# Side-chain replacements in a minibinder for an AraC effector-binding domain

The target is an AraC effector-binding domain-containing protein from Paenibacillaceae, and the sequence here may be a single domain of it. The site spans helices, strands and loops, mixing aromatic side chains with acidic and basic ones.

Target sequence: MEAILVDKGSMMAVGVSLQAILPIEREERNIPKLHDAFESRISEIEHRMNNDSIGIFIDPPNYDYRTDPFTWMAAVEVSSLENIPEGMSSITLPASTYVRAAYQGQPHEAYQVYDFLYNWIEQSTYELADSYGIEIRRVSVAAYQGEEVIELMLPIISES

The binder has 63 residues and two helices, the first of which makes most of the contact with the target.

Starting binder sequence: VLTKSGREFTLEDEVLSLVEALDIFRAFLKGMREAGKSNLEERERIRREYRRLLEEMEAFFLA

The predicted pose of the binder on its target:
């Protein structure tokens, strides 16, 4: 795995979101269900830039992962916010520098992309610029290579 | 794909294991920032707790 710095302009996405509580997710599995529901409707989104499924996670201030709700959005990147399907919503993320890594391999080891990228940030002169992150399932690459391809992008800024 | 115990590792298991890994690593980075880069003892304590949480997550989803 390799960490790559990417300057990205403002990013628009359309999809569906929920408030999740991590301990509850082990039993209720609401985030996987959200992605399933979204993927059944992804073709309704007219301005898709690709067909790659995105997970956007957004933490509240002073987030405690053991007890607090956070936002999870299942989405696809779009070039326009026109004609958002009924029951869907949008997000616009600011222009930012991201650190990006990609995992390719078996699904049960995919969490290693998080371990890699967060440890890379910890050992760097960067810090997280915000409390969100972007997980991307690269569908076309994965199908071509017969393995899963998952990318993680985290907004970063130079330490002050 | 089968887990180490031979159970079916599903797409739902994968999605949820990534969500848990995300939250564990966010707590790790927060703790490391609060400790500061020169406090090696506290950073090592945070790293041990992080490893413990990952092992518990793995025991739940991957074993």
């Amino acid at each position: 795995m390799e960490a790559i710095l990417v300057d990205k302009g403002s990013m628009m996405a359309v999809g569906v979101s929920l408030q999740a509580i991590l301990p509850i997710e082990r039993e209720e599995r609401n985030i996987p269900k959200l992605h399933d529901a979204f993927e059944s409707r992804i073709s309704e989104i007219e301005h898709r830039m690709n067909n790659d499924s995105i997970g956007i996670f957004i933490d509240p201030p002073n987030y405690d992962y053991r007890t607090d709700p956070f936002t999870w959005m299942a989405a696809v990147e779009v070039s326009s916010l026109e004609n958002i399907p009924e029951g869907m919503s949008s997000i616009t993320l600011p222009a930012s520098t991201y650190v990006r890594a990609a995992y390719q391999g078996q699904p049960h080891e995919a969490y290693q992309v998080y371990d890699f990228l967060y440890n890379w940030i910890e050992q760097s002169t960067y810090e997280l610029a915000d409390s969100y992150g972007i997980e991307i399932r690269r569908v076309s690459v994965a199908a071509y290579q017969g393995e899963e391809v998952i990318e993680l992008m985290l907004p970063i800024i130079s330490e002050s | 794909v089968l887990t180490k115990s031979g159970r079916e590792f599903t797409l739902e298991d994968e999605v949820l294991s990534l969500v848990e890994a995300l939250d564990i690593f966010r707590a790790f980075l927060k703790g490391m920032r609060e400790a500061g880069k020169s406090n090696l003892e506290e950073r090592e304590r945070i790293r041990r707790e992080y490893r413990r949480l990952l092992e518990e997550m793995e025991a739940f989803f991957l074993a």

All structures and binding outcomes here come from computation, and none has been measured. Each step makes one replacement in the template, meaning the best design so far, and is compared with it.

## Step 1: F to Q at position 9

Is F to Q at position 9 bad news for binding? Yes, predicted binding is far worse.

In the template, F9 sits in a binder loop and rests against target P107 and H108. The variant cannot be placed on the target reliably, so its contacts are unknown. Flexible, polar glutamine is probably a poor substitute for an aromatic ring against proline and histidine. F9 stays.

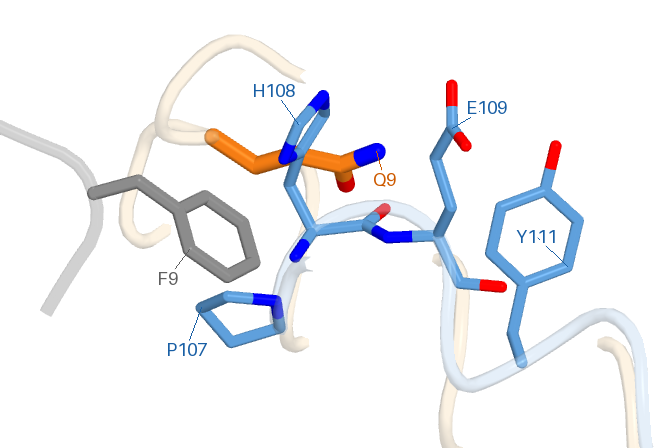
F to Q at binder position 9, overlaid on the template's pose, with the old side chain gray, the new one orange and target P107, H108, E109 and Y111 blue. The close-ups each come from a single predicted structure, whose polar contacts are dashed; the discussion ignores those that don't recur across predictions.

## Step 2: D to A at position 23

Would you expect D to A at position 23 to help the binder engage the target? Yes, it is predicted to help.

On the binder's first helix, D23 touches target L22, Y63 and Y65 and hydrogen-bonds to Y63, but it also lies near the negative charge of target D59. Alanine keeps only the Y65 contact. Relief from charge repulsion plausibly outweighs the hydrogen bonds lost here and at target N119. A23 joins the template.

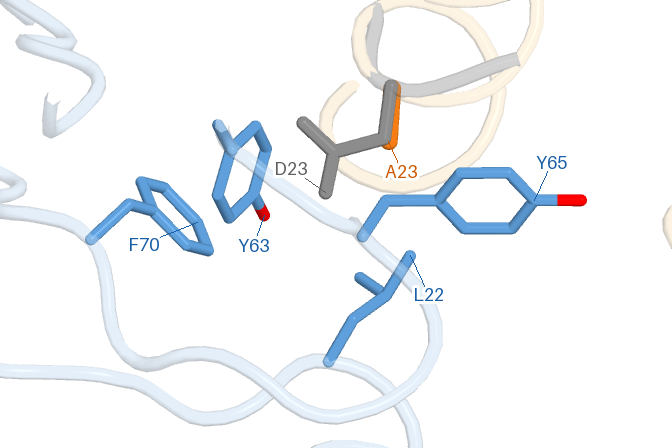
D to A at binder position 23, with target L22, Y63, Y65 and F70.

## Step 3: V to F at position 19

Does V to F at position 19 weaken the interaction? Yes, the modelled interaction weakens greatly.

Binder V19, on the first helix, nestles against target I31 and W72. Phenylalanine keeps these and reaches target L22 and F70, while binder R26 loses touch with target Y118. The ring may be too bulky for the helix to sit as before, despite its added contacts. V19 stays.

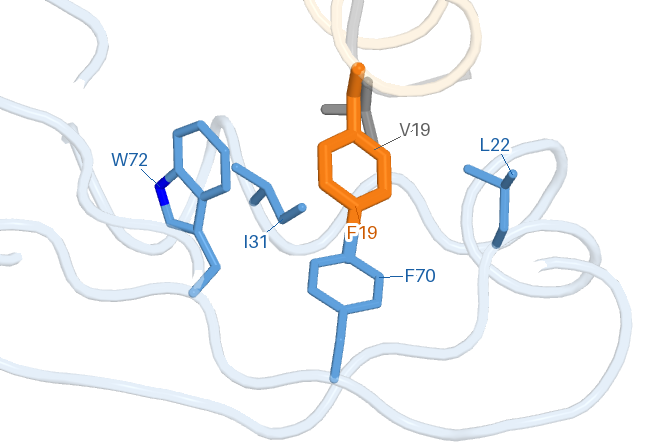
V to F at binder position 19, with target L22, I31, F70 and W72.

## Step 4: R to V at position 26

How would you characterise the effect of R to V at position 26? It is strongly unfavourable: predicted binding suffers badly.

Binder R26 extends from the first helix to target F57 and Y118 and forms a salt bridge with target D59. No dependable bound structure emerges for the valine variant. A likely cause is that this template loses its only salt bridge to D59. R26 is retained.

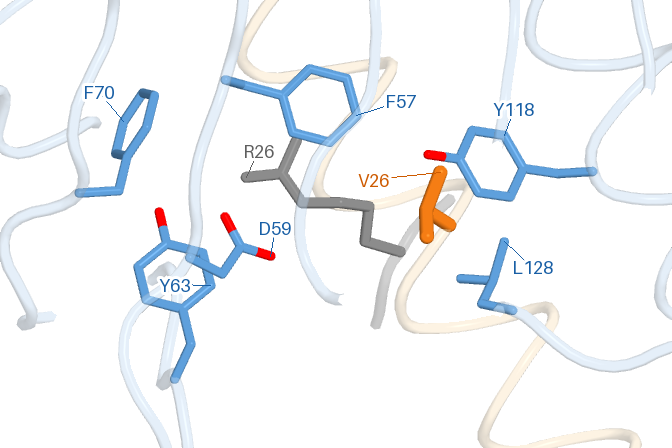
R to V at binder position 26, overlaid on the template's pose, with target F57, D59, Y63 and Y118.

## Step 5: V to Y at position 19

Is V to Y at position 19 a gain or a loss for binding? It is a large predicted loss.

Tyrosine meets target I31 and W72 just as valine does, and binder F28 comes away from target E122. The contacts alone hardly explain the drop. Together with step 3, it suggests that this hydrophobic spot suits a small side chain better than an aromatic ring. The template keeps V19.

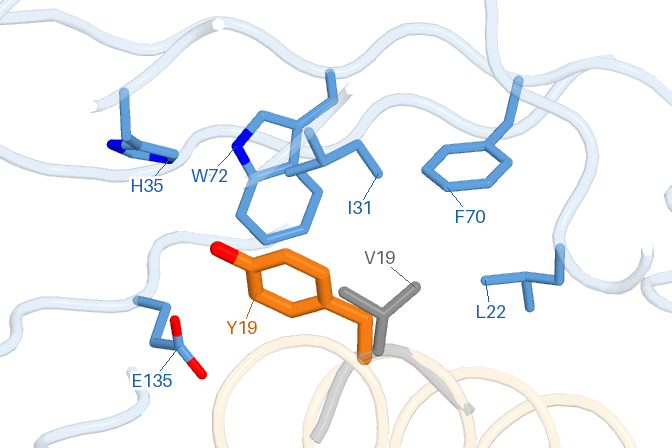
V to Y at binder position 19, with target I31, H35, F70 and W72.

## Step 6: F to K at position 61

Does F to K at position 61 hurt or help binding? It hurts predicted binding severely.

F61, near the end of the binder's second helix, only grazes target R26. Lysine instead hydrogen-bonds to the backbone of target H108, and binder L22 loses contact with target W72 and L152. Since F61 contributes so little directly, it may support the binder's own fold, though the contacts cannot establish that. F61 stays.

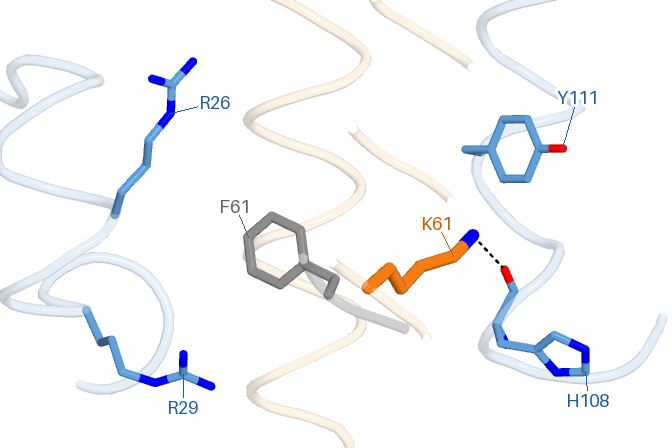
F to K at binder position 61, with target R26, R29, H108 and Y111.

## Step 7: V to M at position 1

Is V to M at position 1 bad news for binding? No, the prediction is neither good nor bad.

At the tip of the binder's opening loop, either residue touches target H108. Binder L62 gains a contact with that histidine and binder R33 loses a salt bridge to target E159, with no evident net benefit. V1 remains.

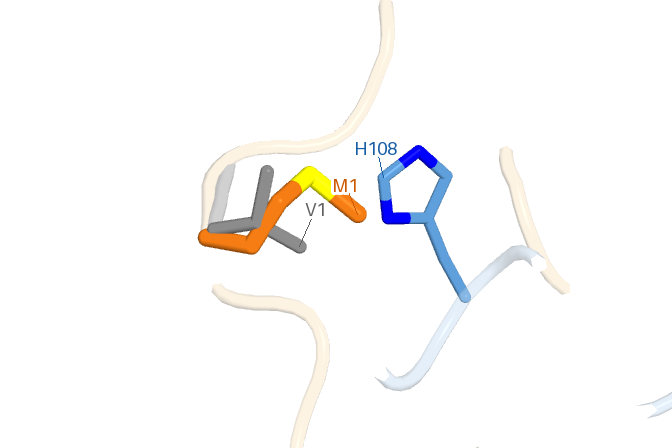
V to M at binder position 1, with target H108.

## Step 8: V to T at position 15

Would you expect V to T at position 15 to help engagement? No, computed engagement seems unaffected.

Binder V15, on the first helix, leans on target P32, and so does threonine. Their similar branched shapes suggest that fit matters more here than the added hydroxyl. The template keeps V15.

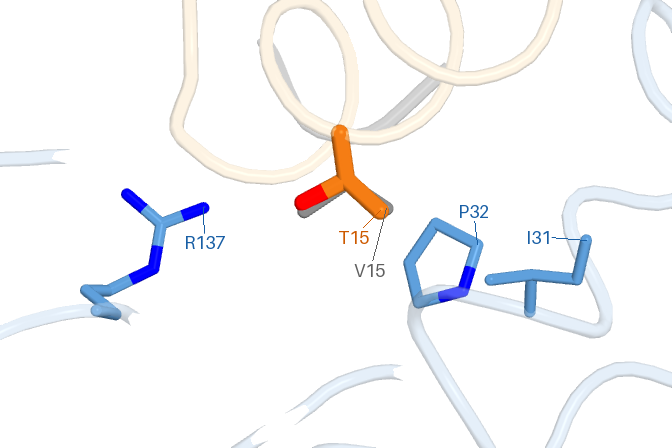
V to T at binder position 15, with target I31, P32 and R137.

## Step 9: E to W at position 20

Does E to W at position 20 weaken the interaction? Yes, it is predicted to weaken it sharply.

E20, on the binder's first helix, forms a salt bridge with target R26. Tryptophan lies against target L22 and R26 but offers no negative charge, and binder A23 loses its contact with target Y65. Both the missing charge pair and the added bulk may contribute. E20 stays.

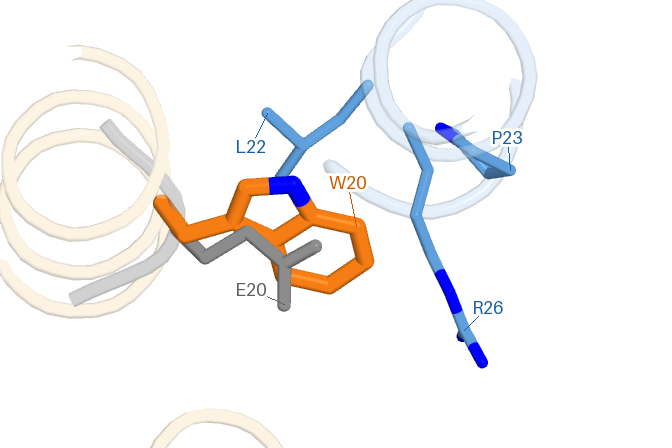
E to W at binder position 20, with target L22, P23 and R26.

## Step 10: L to R at position 22

How would you characterise the effect of L to R at position 22? It is strongly favourable: predicted binding improves greatly.

Binder L22, midway along the first helix, sits among target F57, W72, Y114, Y118 and L152. Arginine keeps F57 and Y114, adds target F70, forms a salt bridge with target D59 and hydrogen-bonds to target Y63. Its long stem appears to suit the aromatic walls while its charged tip satisfies polar groups that leucine cannot. A pocket that looks hydrophobic can thus favour a charge when a partner lies within reach. R22 enters the template.

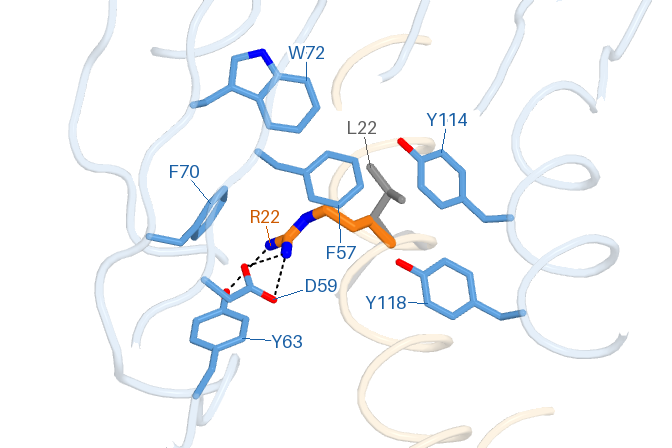
L to R at binder position 22, with target F57, D59, Y63, F70 and Y114.

## Step 11: F to S at position 25

Is F to S at position 25 a gain or a loss for binding? By prediction, it is a gain.

F25, on the binder's first helix, covers target Y114, D115 and Y118, whereas serine touches only Y118. On the second helix, binder R47 gains a hydrogen bond to target N119, and binder Y50 gains one to target D115. Removing the ring may let these polar partners approach each other. S25 is carried forward.

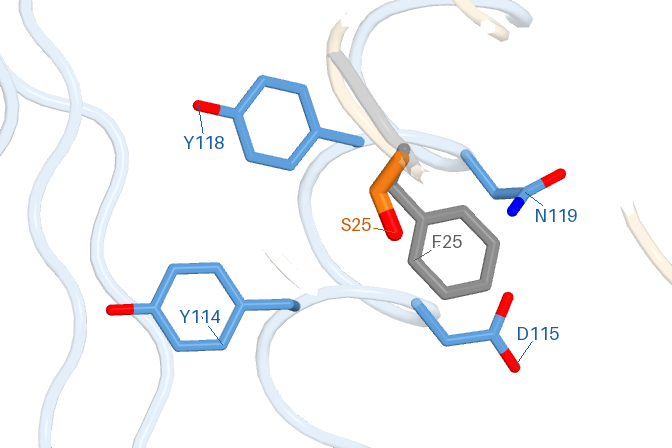
F to S at binder position 25, with target Y114, D115, Y118 and N119.

## Step 12: R to I at position 26

Does R to I at position 26 hurt or help binding? Neither, as predicted binding is about the same.

Isoleucine keeps the contact with target Y118 but gives up arginine's salt bridge to target D59 and its hydrogen bond to the backbone of target S131. Unlike in step 4, binder R22 now pairs with D59, which may make R26 dispensable. A new salt bridge from binder R51 to target D115 could also compensate. R26 stays.

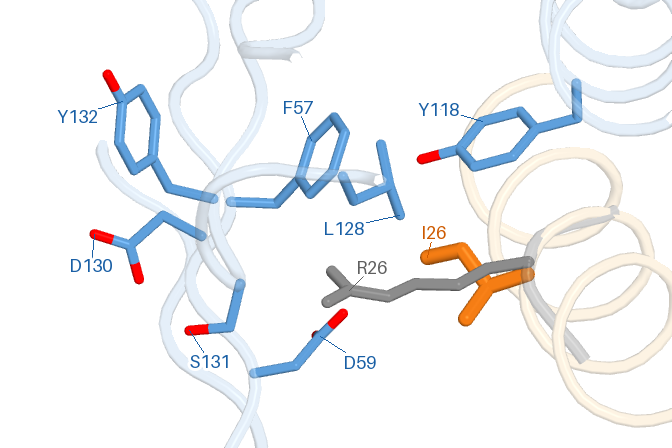
R to I at binder position 26, with target D59, Y118 and S131.

## Step 13: E to V at position 12

Is E to V at position 12 bad news for binding? No, the computed result is neither good nor bad.

Early in the binder's first helix, E12 touches target R29 and P32 and pairs with the charge of R29. Valine keeps both contacts, but that salt bridge disappears, as does the one from binder D13. These charge pairs seem to add little, perhaps because water competes for them. E12 remains.

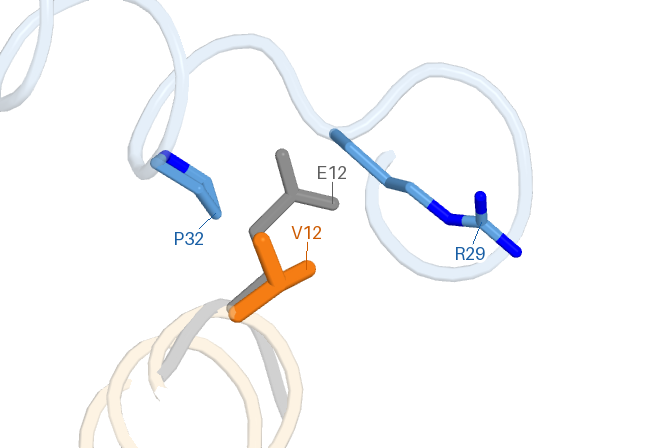
E to V at binder position 12, with target R29 and P32.

## Step 14: F to E at position 60

Would you expect F to E at position 60 to help engagement? No, modelled engagement seems unchanged.

F60, on the binder's second helix, lies against target R26. Glutamate forms a salt bridge with that arginine, but binder E56 loses its own, so one pairing apparently just displaces another. The template keeps F60.

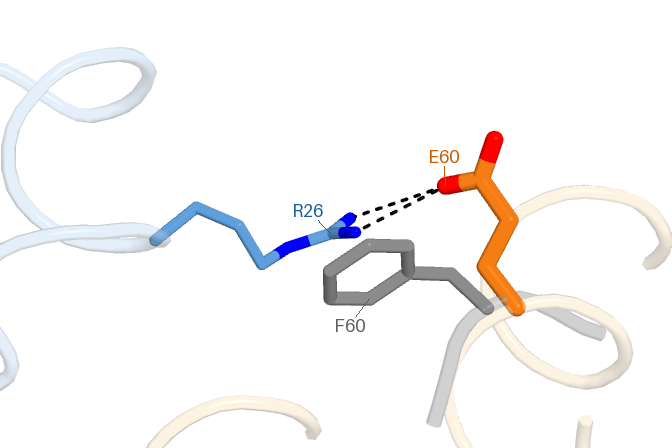
F to E at binder position 60, with target R26.

## Step 15: R to L at position 26

Does R to L at position 26 weaken the interaction? No, the predicted interaction is essentially unaffected.

Like isoleucine, leucine retains target Y118 and loses target D59 and S131. This again fits the idea that binder R22 takes care of D59. Valine is tested only in the earlier template, however, so side-chain shape could also explain the contrast. R26 is retained.

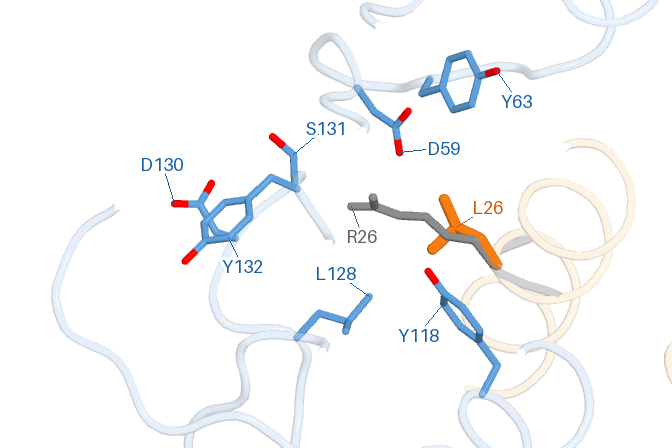
R to L at binder position 26, with target D59, Y63, Y118 and S131.

## Step 16: M to K at position 57

How would you characterise the effect of M to K at position 57? It is neutral: predicted binding is essentially unaltered.

Binder M57, on the second helix, rests on target Y111. Lysine preserves the contact, probably because its hydrocarbon stem can lie along the ring much as methionine does. M57 stays.

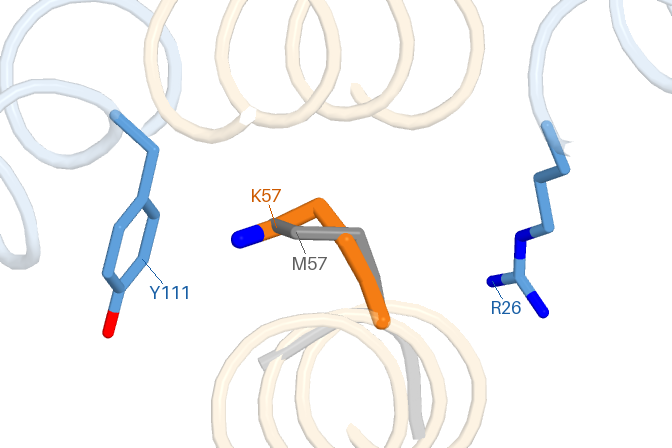
M to K at binder position 57, with target R26 and Y111.

## Step 17: A to M at position 21

Is A to M at position 21 a gain or a loss for binding? Seemingly neither; the prediction is a wash.

A21, on the binder's first helix, touches target Y111, and methionine also reaches target Y114 and D115. Meanwhile binder R22 loses its hydrogen bond to target Y63, and binder V19 parts from target F70. The gains and losses may cancel. A21 remains.

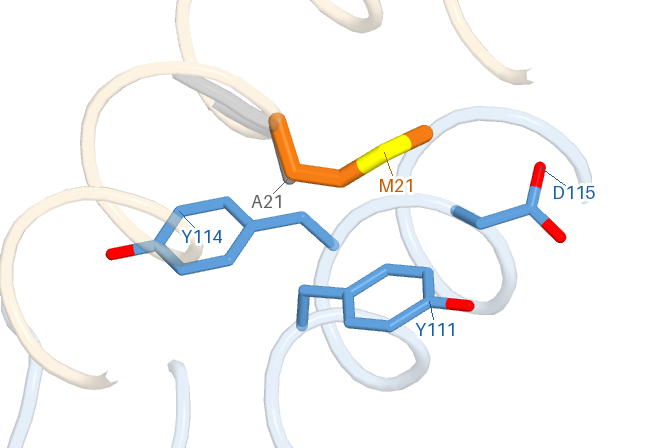
A to M at binder position 21, with target Y111, Y114 and D115.

## Step 18: V to M at position 1

Does V to M at position 1 hurt or help, now that the template carries R22 and S25? Neither, with computed binding much the same.

As in step 7, methionine simply takes over valine's contact with target H108, and its extra length finds no new partner. The template keeps V1.

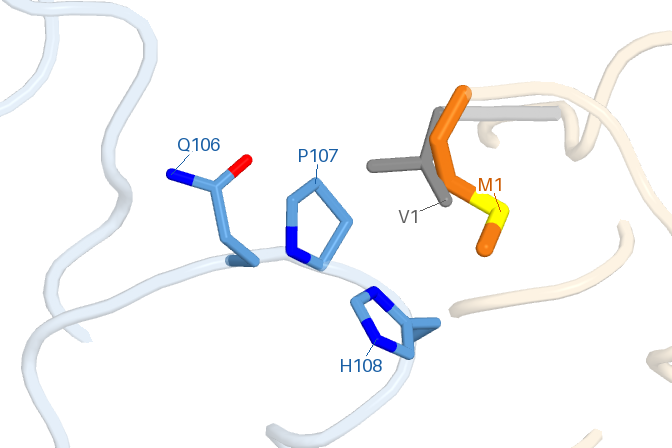
V to M at binder position 1, with target Q106, P107 and H108.

## The resulting design

The best design overall combines D to A at position 23, L to R at position 22 and F to S at position 25. Its predicted binding is far better than that of the start, and its interface is modelled with confidence.

Final binder sequence: VLTKSGREFTLEDEVLSLVEARAISRAFLKGMREAGKSNLEERERIRREYRRLLEEMEAFFLA

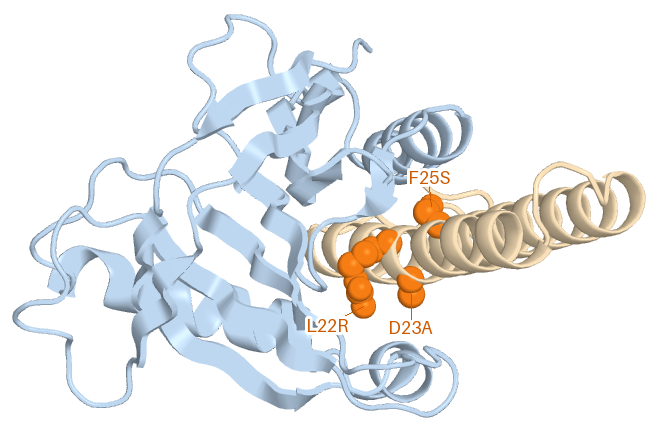
The whole final complex, with the target pale blue, the binder pale orange and the side chains that differ from the start as orange spheres.

## What this target wants from a binder

The predictions favour a first helix that brings positive charge to target D59 and its aromatic surroundings. Arginine serves well at binder position 22, with alanine preferred to an acid at position 23. In the template with R22 and S25, position 26 accepts arginine, isoleucine or leucine. At position 25, small serine is favoured over phenylalanine, possibly because it lets the second helix hydrogen-bond to target D115 and N119.

The predictions also favour keeping phenylalanine at binder position 9 against target P107 and H108, compact valine at 19 against target I31 and W72, and glutamate at 20 opposite target R26. Binder F61 is worth keeping despite its slight contact. Positions 1, 12, 15, 21, 57 and 60 tolerate the replacements tried without benefiting from them.

To preserve predicted binding, avoid aromatic bulk at binder positions 19 and 20, avoid trading the rings at 9 and 61 for polar side chains such as glutamine or lysine, and avoid leaving target D59 without a positive partner.